# A nanobody against a Salmonella metallopeptidase C-terminal domain

The starting design was a 113-residue nanobody that lay with its CDR2 along a strand of the target, the M10 family metallopeptidase C-terminal domain-containing protein from Salmonella enterica. Every structure, and every judgment that binding rose, fell or held, came from computation rather than measurement.

Target sequence: PENPDTLMDFVSGTDKINVSVAMKNANVGALAFVSEMTGKAGETVLTYDEQSGKGNVAIDLTGDGKADLLIRTYGRVTAEDIVASKN

Starting nanobody, numbered sequentially: DVQLQASGGGSVQAGGSLRLSCVASQNLYSFYNIGWYRQVPGSQRERVALITGLILIYAGSVEGRFTISRDNAKNSIYLQMNNLKPEDSAVYYCRARSRGVYWGQGTQVTVSS

Computed backbone of the complex, before any changes:
Amino acid sequence: PENPDTLMDFVSGTDKINVSVAMKNANVGALAFVSEMTGKAGETVLTYDEQSGKGNVAIDLTGDGKADLLIRTYGRVTAEDIVASKN
Amino acid sequence: DVQLQASGGGSVQAGGSLRLSCVASQNLYSFYNIGWYRQVPGSQRERVALITGLILIYAGSVEGRFTISRDNAKNSIYLQMNNLKPEDSAVYYCRARSRGVYWGQGTQVTVSS
Repeated sequence: PENPDTLMDFVSGTDKINVSVAMKNANVGALAFVSEMTGKAGETVLTYDEQSGKGNVAIDLTGDGKADLLIRTYGRVTAEDIVASKN
Repeated sequence: DVQLQASGGGSVQAGGSLRLSCVASQNLYSFYNIGWYRQVPGSQRERVALITGLILIYAGSVEGRFTISRDNAKNSIYLQMNNLKPEDSAVYYCRARSRGVYWGQGTQVTVSS
């Protein structure tokens, strides 16, 4: 059996990634899309590896400057693919 | 050897709501991907909603209208479908994934305009 990968089923541009439960659990009210983390909770870095065609979403939920939530995707992820709060 | 029993389908008018349920024969803690798929005759099965850890994945066409949830005490997965549209008509299947993939029997959802 193959080792499971988190979110290898995700198809950027078709699917939405809802992180609102993770935000609520970490008591984070909003995301900020940045190029690098600076130690504020909610900072989110979106990266894309041109060679492999895979994207990453890294979210610092605790404000320690390190990603606490990592999501790997096929294709580039934009901020519009991410749902950070629910109605 | 894992059994998934889906229910809750039916016929509704556009704008209506339905809640699908899927009961597993064993606890869901051992499954890391749990979700709902749908299929229209002649088409490939498409992912509608997925739970993996604390992350919820929705097809863009249903985001904001459908809500997936789980109740581990009842070994159940739910799909709350609001503001239904005719294009949501399909057979809906629940799916659980661990080392293997397990599917429930389909439940028909029909939305009339």

Binder L56, Y58 and G60 paired backbone to backbone with target N18, K16 and T14, and Y58 also lay against N18. Among the binder's side chains, L54 touched target V21, A22 and N25, I55 met target L69 and I71, and I57 met target L7 and I17. Farther out, binder Y32 rested on target P4, binder R47 formed a salt bridge with target D15, and binder E63 lay against target K16 and V83.

## CDR2 and the hydrophobic patch

Together, the binder mutations I55→F and Y58→S were predicted to be detrimental. No reliable pose emerged, so new contacts could not be read. Phenylalanine may have crowded target L69 and I71, or serine may have left target N18 uncovered.

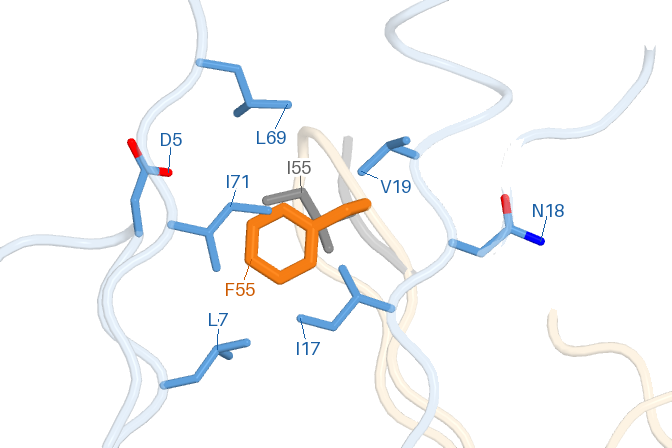
I55→F near target L69 and I71, with the old side chain gray, the new one orange and target residues blue. The close-ups each come from a single predicted structure, whose polar contacts are dashed; some don't hold up in repeat predictions, and the text doesn't count them.

L54→H greatly reduced predicted engagement relative to the starting design, and the complex could not be modelled with confidence. Leucine had rested on target V21, A22 and N25, a surface that a rigid, polar ring perhaps fitted poorly.

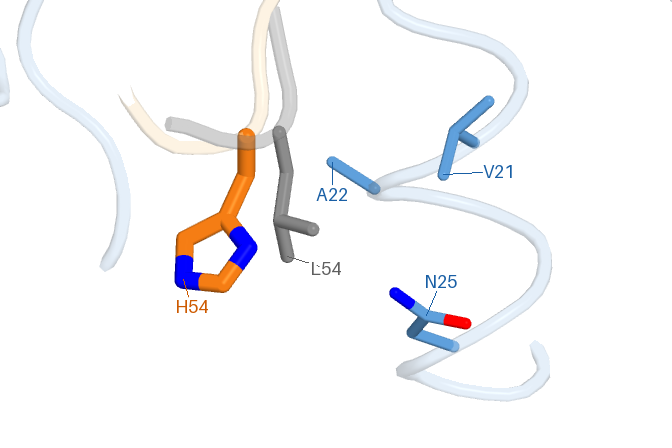
L54→H beside target V21, A22 and N25.

I55→V with A59→Q improved predicted binding, and this mutant became the best design so far. Valine kept target L69 and I71 and added V19, suggesting that the smaller side chain settled in more snugly. Glutamine, like alanine, only grazed target T14 and D15, while binder R47 gained a salt bridge with target D9. Neither mutation could be credited alone.

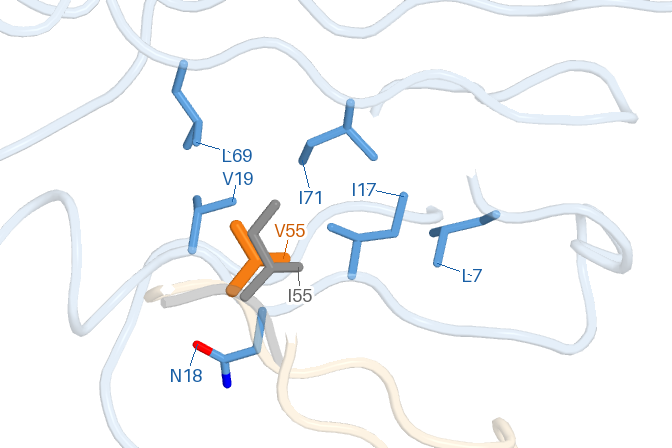
I55→V among target V19, L69 and I71.

## The rim near the target's N terminus

A mutant combining Y32→A, N33→S, T52→D and R97→V was predicted to be a weaker binder than the best design so far. Binder positions 32 and 33 lost touch with target P4, and the salt bridges from binder R97 to target E2 and binder R47 to target D9 disappeared. The new aspartate also sat near target D5, where like charges would repel. Any of these could have contributed.

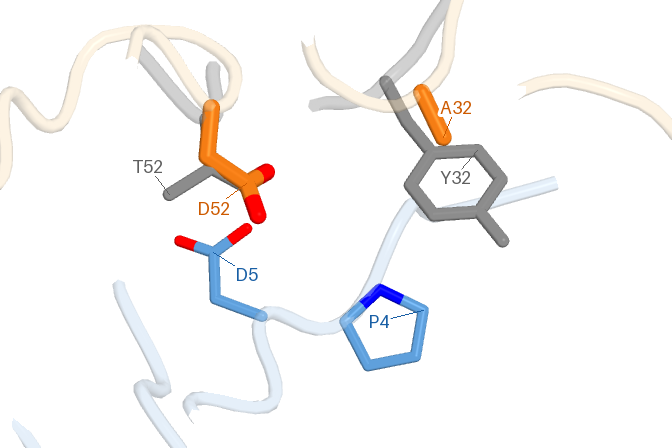
T52→D and Y32→A near target P4 and D5.

## The paired strand and its neighbours

With L56→D, the complex was likely looser. The backbone hydrogen bond to target N18 survived, but neighbours rearranged: binder L54 traded target A22 for L69, and binder V55 picked up target I17. Aspartate favors strand geometry less than leucine does, which may have mattered here.

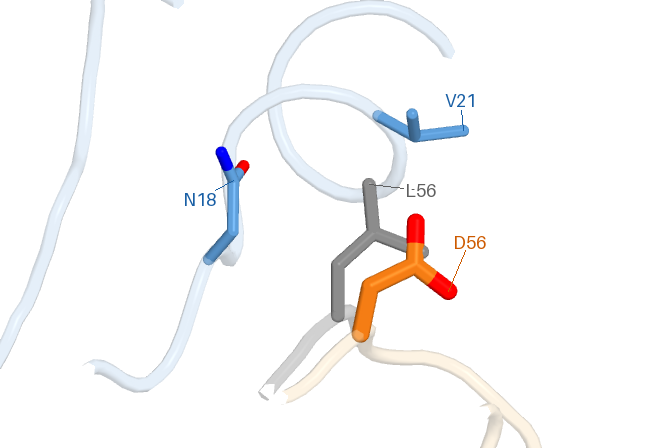
L56→D beside target N18 and V21.

As for V55→L, the binder was expected to bind worse. Valine had reached target V19, L69 and I71, whereas leucine touched only I71. Both are hydrophobic, so shape was the likely difference: valine branches right next to the backbone, leucine one carbon farther out.

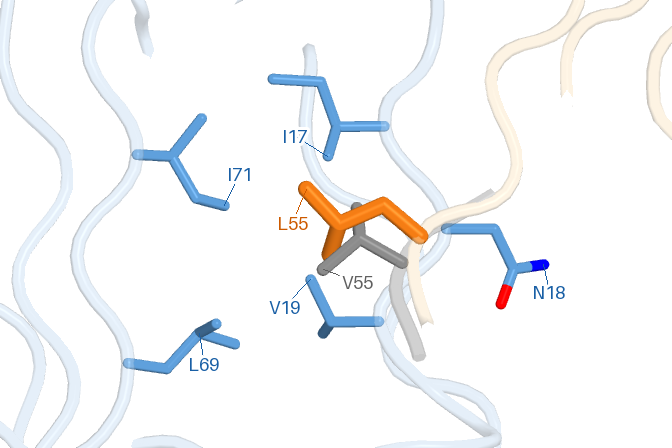
V55→L near target V19, L69 and I71.

The predicted effect of L56→R with Y58→R was severely detrimental. Both original residues had paired with the target strand, and the mutant had no trustworthy pose. Two positive charges near target K16 could have repelled it and each other.

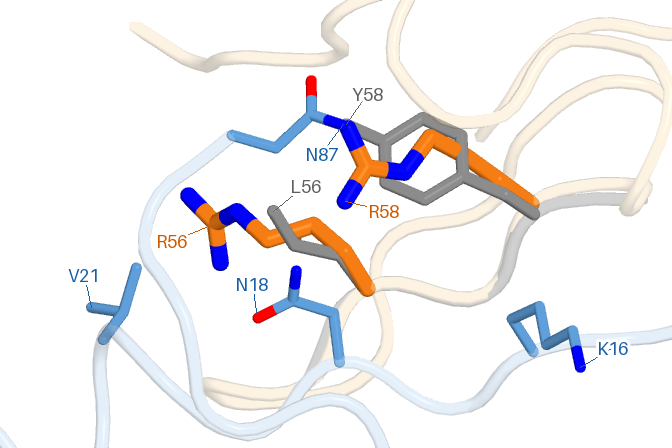
Y58→R and L56→R near target K16 and N18.

N33→F with I57→D sharply reduced modelled engagement and left the pose uncertain. Binder N33 had only brushed target P4, but I57 had sat against target L7 and I17. Burying a carboxylate there would be costly, although the added phenylalanine might also have interfered.

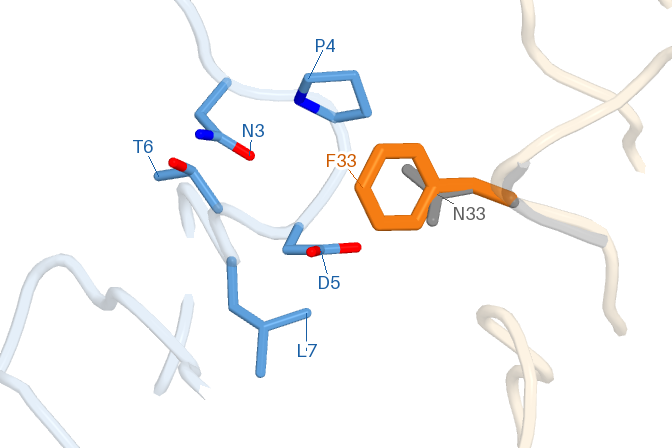
N33→F near target P4 and D5, with the mutant laid onto the earlier design's pose.

L56→M with Y58→E weakened predicted binding. Both backbone bonds persisted, methionine touched target N18, and glutamate replaced tyrosine's packing on N18 with a hydrogen bond. Binder E63, however, came away from target K16 and V83. The new contacts apparently did not make up for what was lost.

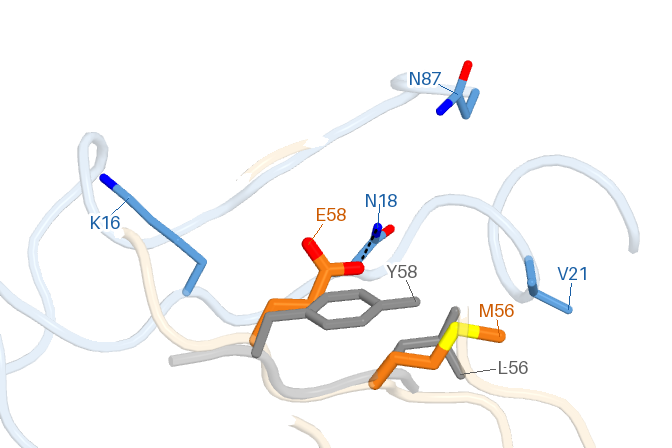
Y58→E and L56→M beside target K16 and N18.

The L56→N mutant was also predicted to bind more weakly than the best design so far. Its backbone bond to target N18 was intact, so the contacts did not explain the drop. Since asparagine is neutral, charge alone seemed unlikely to account for this position's preference for leucine.

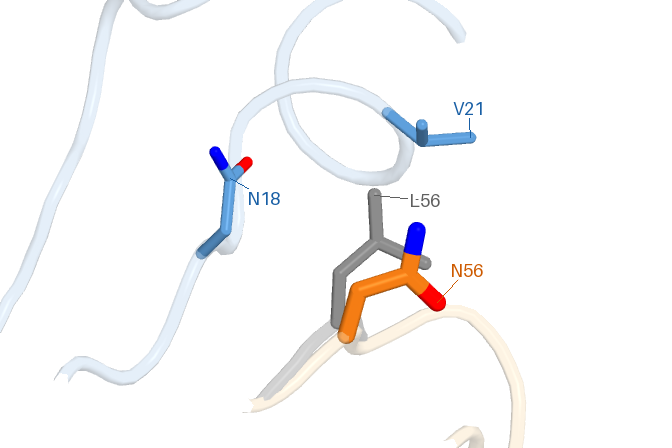
L56→N beside target N18 and V21.

## CDR3, CDR1 and the strand's side chains

The complex bearing R97→A was likely about as tight as before, and the mutation was not kept. The salt bridge to target E2 vanished, while binder R47 gained a hydrogen bond to the backbone of target D9. Either the new bond compensated or the bridge was worth little, as is common for charge pairs exposed to water.

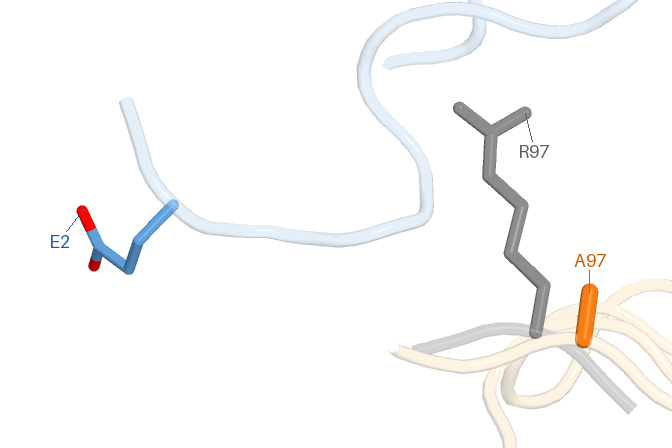
R97→A near target E2.

With Y32→V and Y58→W, predicted binding ended up worse. Valine still touched target P4, and tryptophan kept the backbone bond while spreading over target K16, N18 and V83. Binder E63 lost V83, so the larger ring may partly have displaced an existing contact.

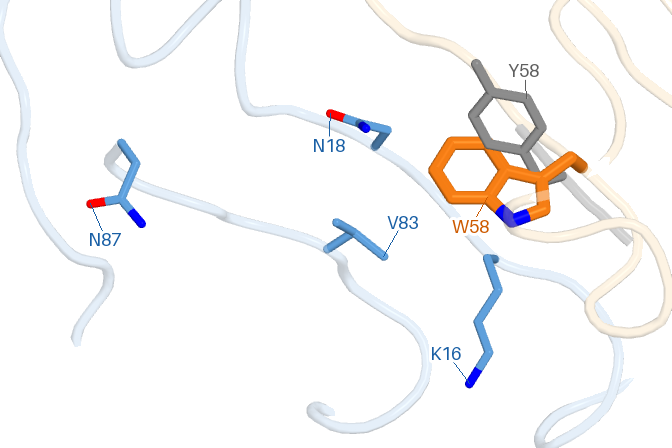
Y58→W beside target K16, N18 and V83.

V55→Q was predicted to be strongly detrimental, with no dependable pose. Valine had nestled among target V19, L69 and I71, whose side chains offer no hydrogen-bond partners. A longer, polar amide probably could not shed its water there without a heavy penalty.

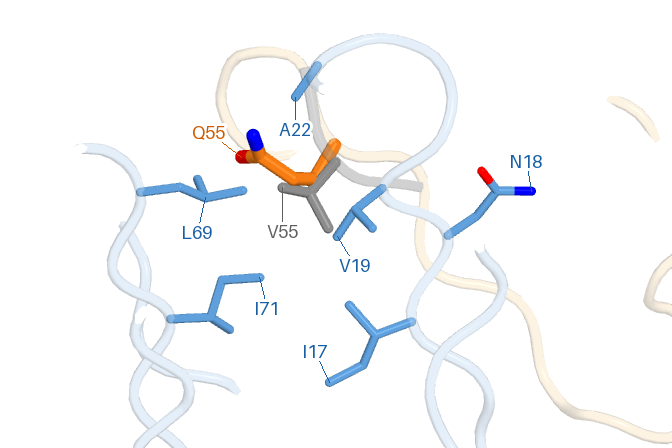
V55→Q among target V19, L69 and I71.

## From the end of CDR2 across the interface

Q59→F greatly improved predicted engagement and was carried forward as the best design so far. Glutamine had hardly reached target T14 and D15, whereas phenylalanine packed against D15. Binder G60 gained a backbone hydrogen bond to target D15, and binder S61 paired with target T14, suggesting that the ring helped seat this end of the strand. The gain came even though binder R47 lost its salt bridges to target D9 and D15, and binder I57 left target L7.

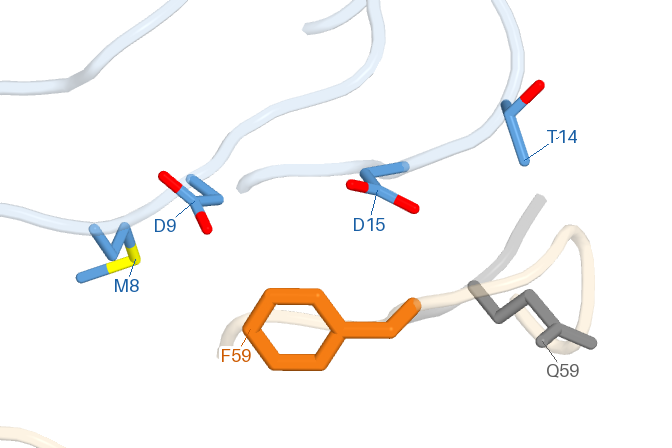
Q59→F near target M8, D9, T14 and D15.

Combining Y32→M, N33→R, V55→E and Y58→I weakened predicted binding drastically, and no convincing pose remained. In the best design so far, binder Y32 had no steady contact, N33 hydrogen-bonded to target D5, V55 touched target L69 and I71, and Y58 paired with target K16. Given the glutamine result at 55, glutamate on that hydrophobic patch was a plausible cause, though it was not isolated.

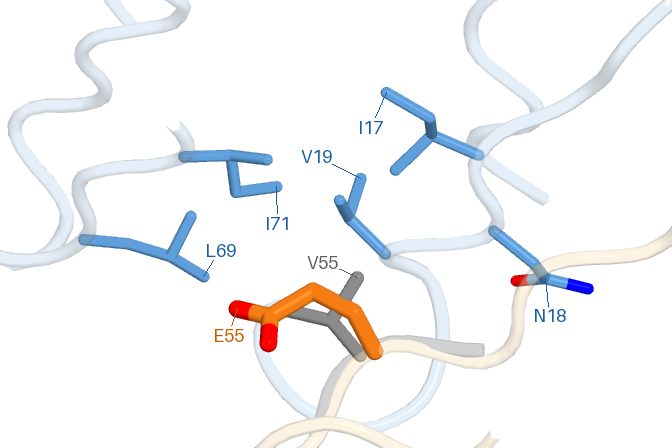
V55→E near target V19, L69 and I71.

The mutant bearing N33→D, T52→H, L54→R and I57→V was predicted to be a stronger binder, and all four mutations were kept. The pose shifted. Binder position 33 let go of target D5, while H52, unlike the threonine, packed against it. Binder R54 left target V21, A22 and N25 to lie along target L69 and hydrogen-bond to the backbone of target D68, a reach that histidine at 54 would have lacked. Binder position 57 moved from target M8 to L7.

Elsewhere, binder Y32 regained target P4, V55 added target I17, and R47 bonded to the backbone of target M8. The improvement belonged to the set as a whole.

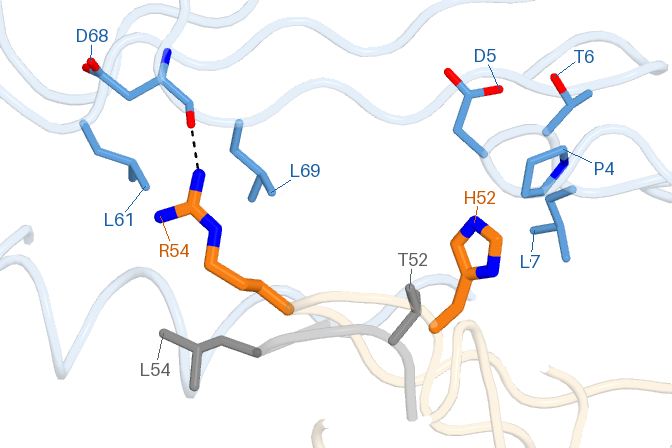
L54→R and T52→H near target D5, D68 and L69.

## The whole interface

The best design overall carried N33→D, T52→H, L54→R, I55→V, I57→V and A59→F. It had a confidently modelled interface and was predicted to bind far better than the start.

Final sequence: DVQLQASGGGSVQAGGSLRLSCVASQNLYSFYDIGWYRQVPGSQRERVALIHGRVLVYFGSVEGRFTISRDNAKNSIYLQMNNLKPEDSAVYYCRARSRGVYWGQGTQVTVSS

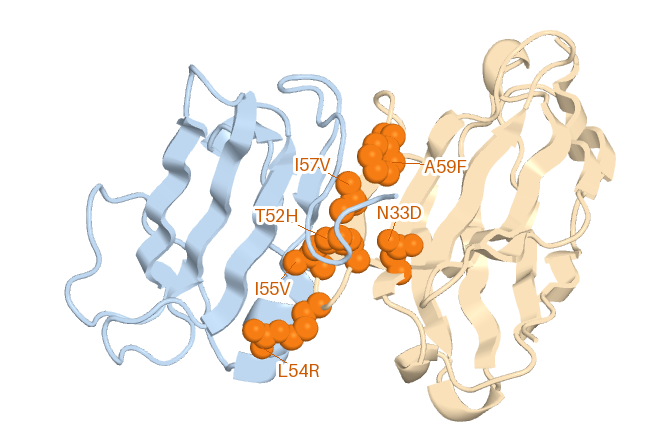
The final complex, with the target pale blue, the binder pale orange and side chains that differ from the start as orange spheres.

The predictions favor a binder that pairs its backbone with target T14 to N18, through binder positions 56, 58, 60 and 61. They favor a small, branched hydrophobic residue at 55 for target I17, V19, L69 and I71, a hydrophobic one at 57 for target L7, and phenylalanine at 59 against target L7 and D15. Leucine at 56 and tyrosine at 58 are best retained, although 58 was only changed alongside other positions.

Around this core, the favored combination places binder R54 by target D68 and L69, H52 on target D5, Y32 and R97 on target P4, and E63 on target K16 and V83. Binder R47 bonds to the backbone of target M8 and D9, and the salt bridges made earlier by R47 and R97 appear dispensable.

The predictions argue against polar or bulkier side chains at 55, histidine at 54, and aspartate or asparagine at 56. Less certainly, because these came in combinations, they disfavor aspartate at 52 or 57 and paired arginines at 56 and 58.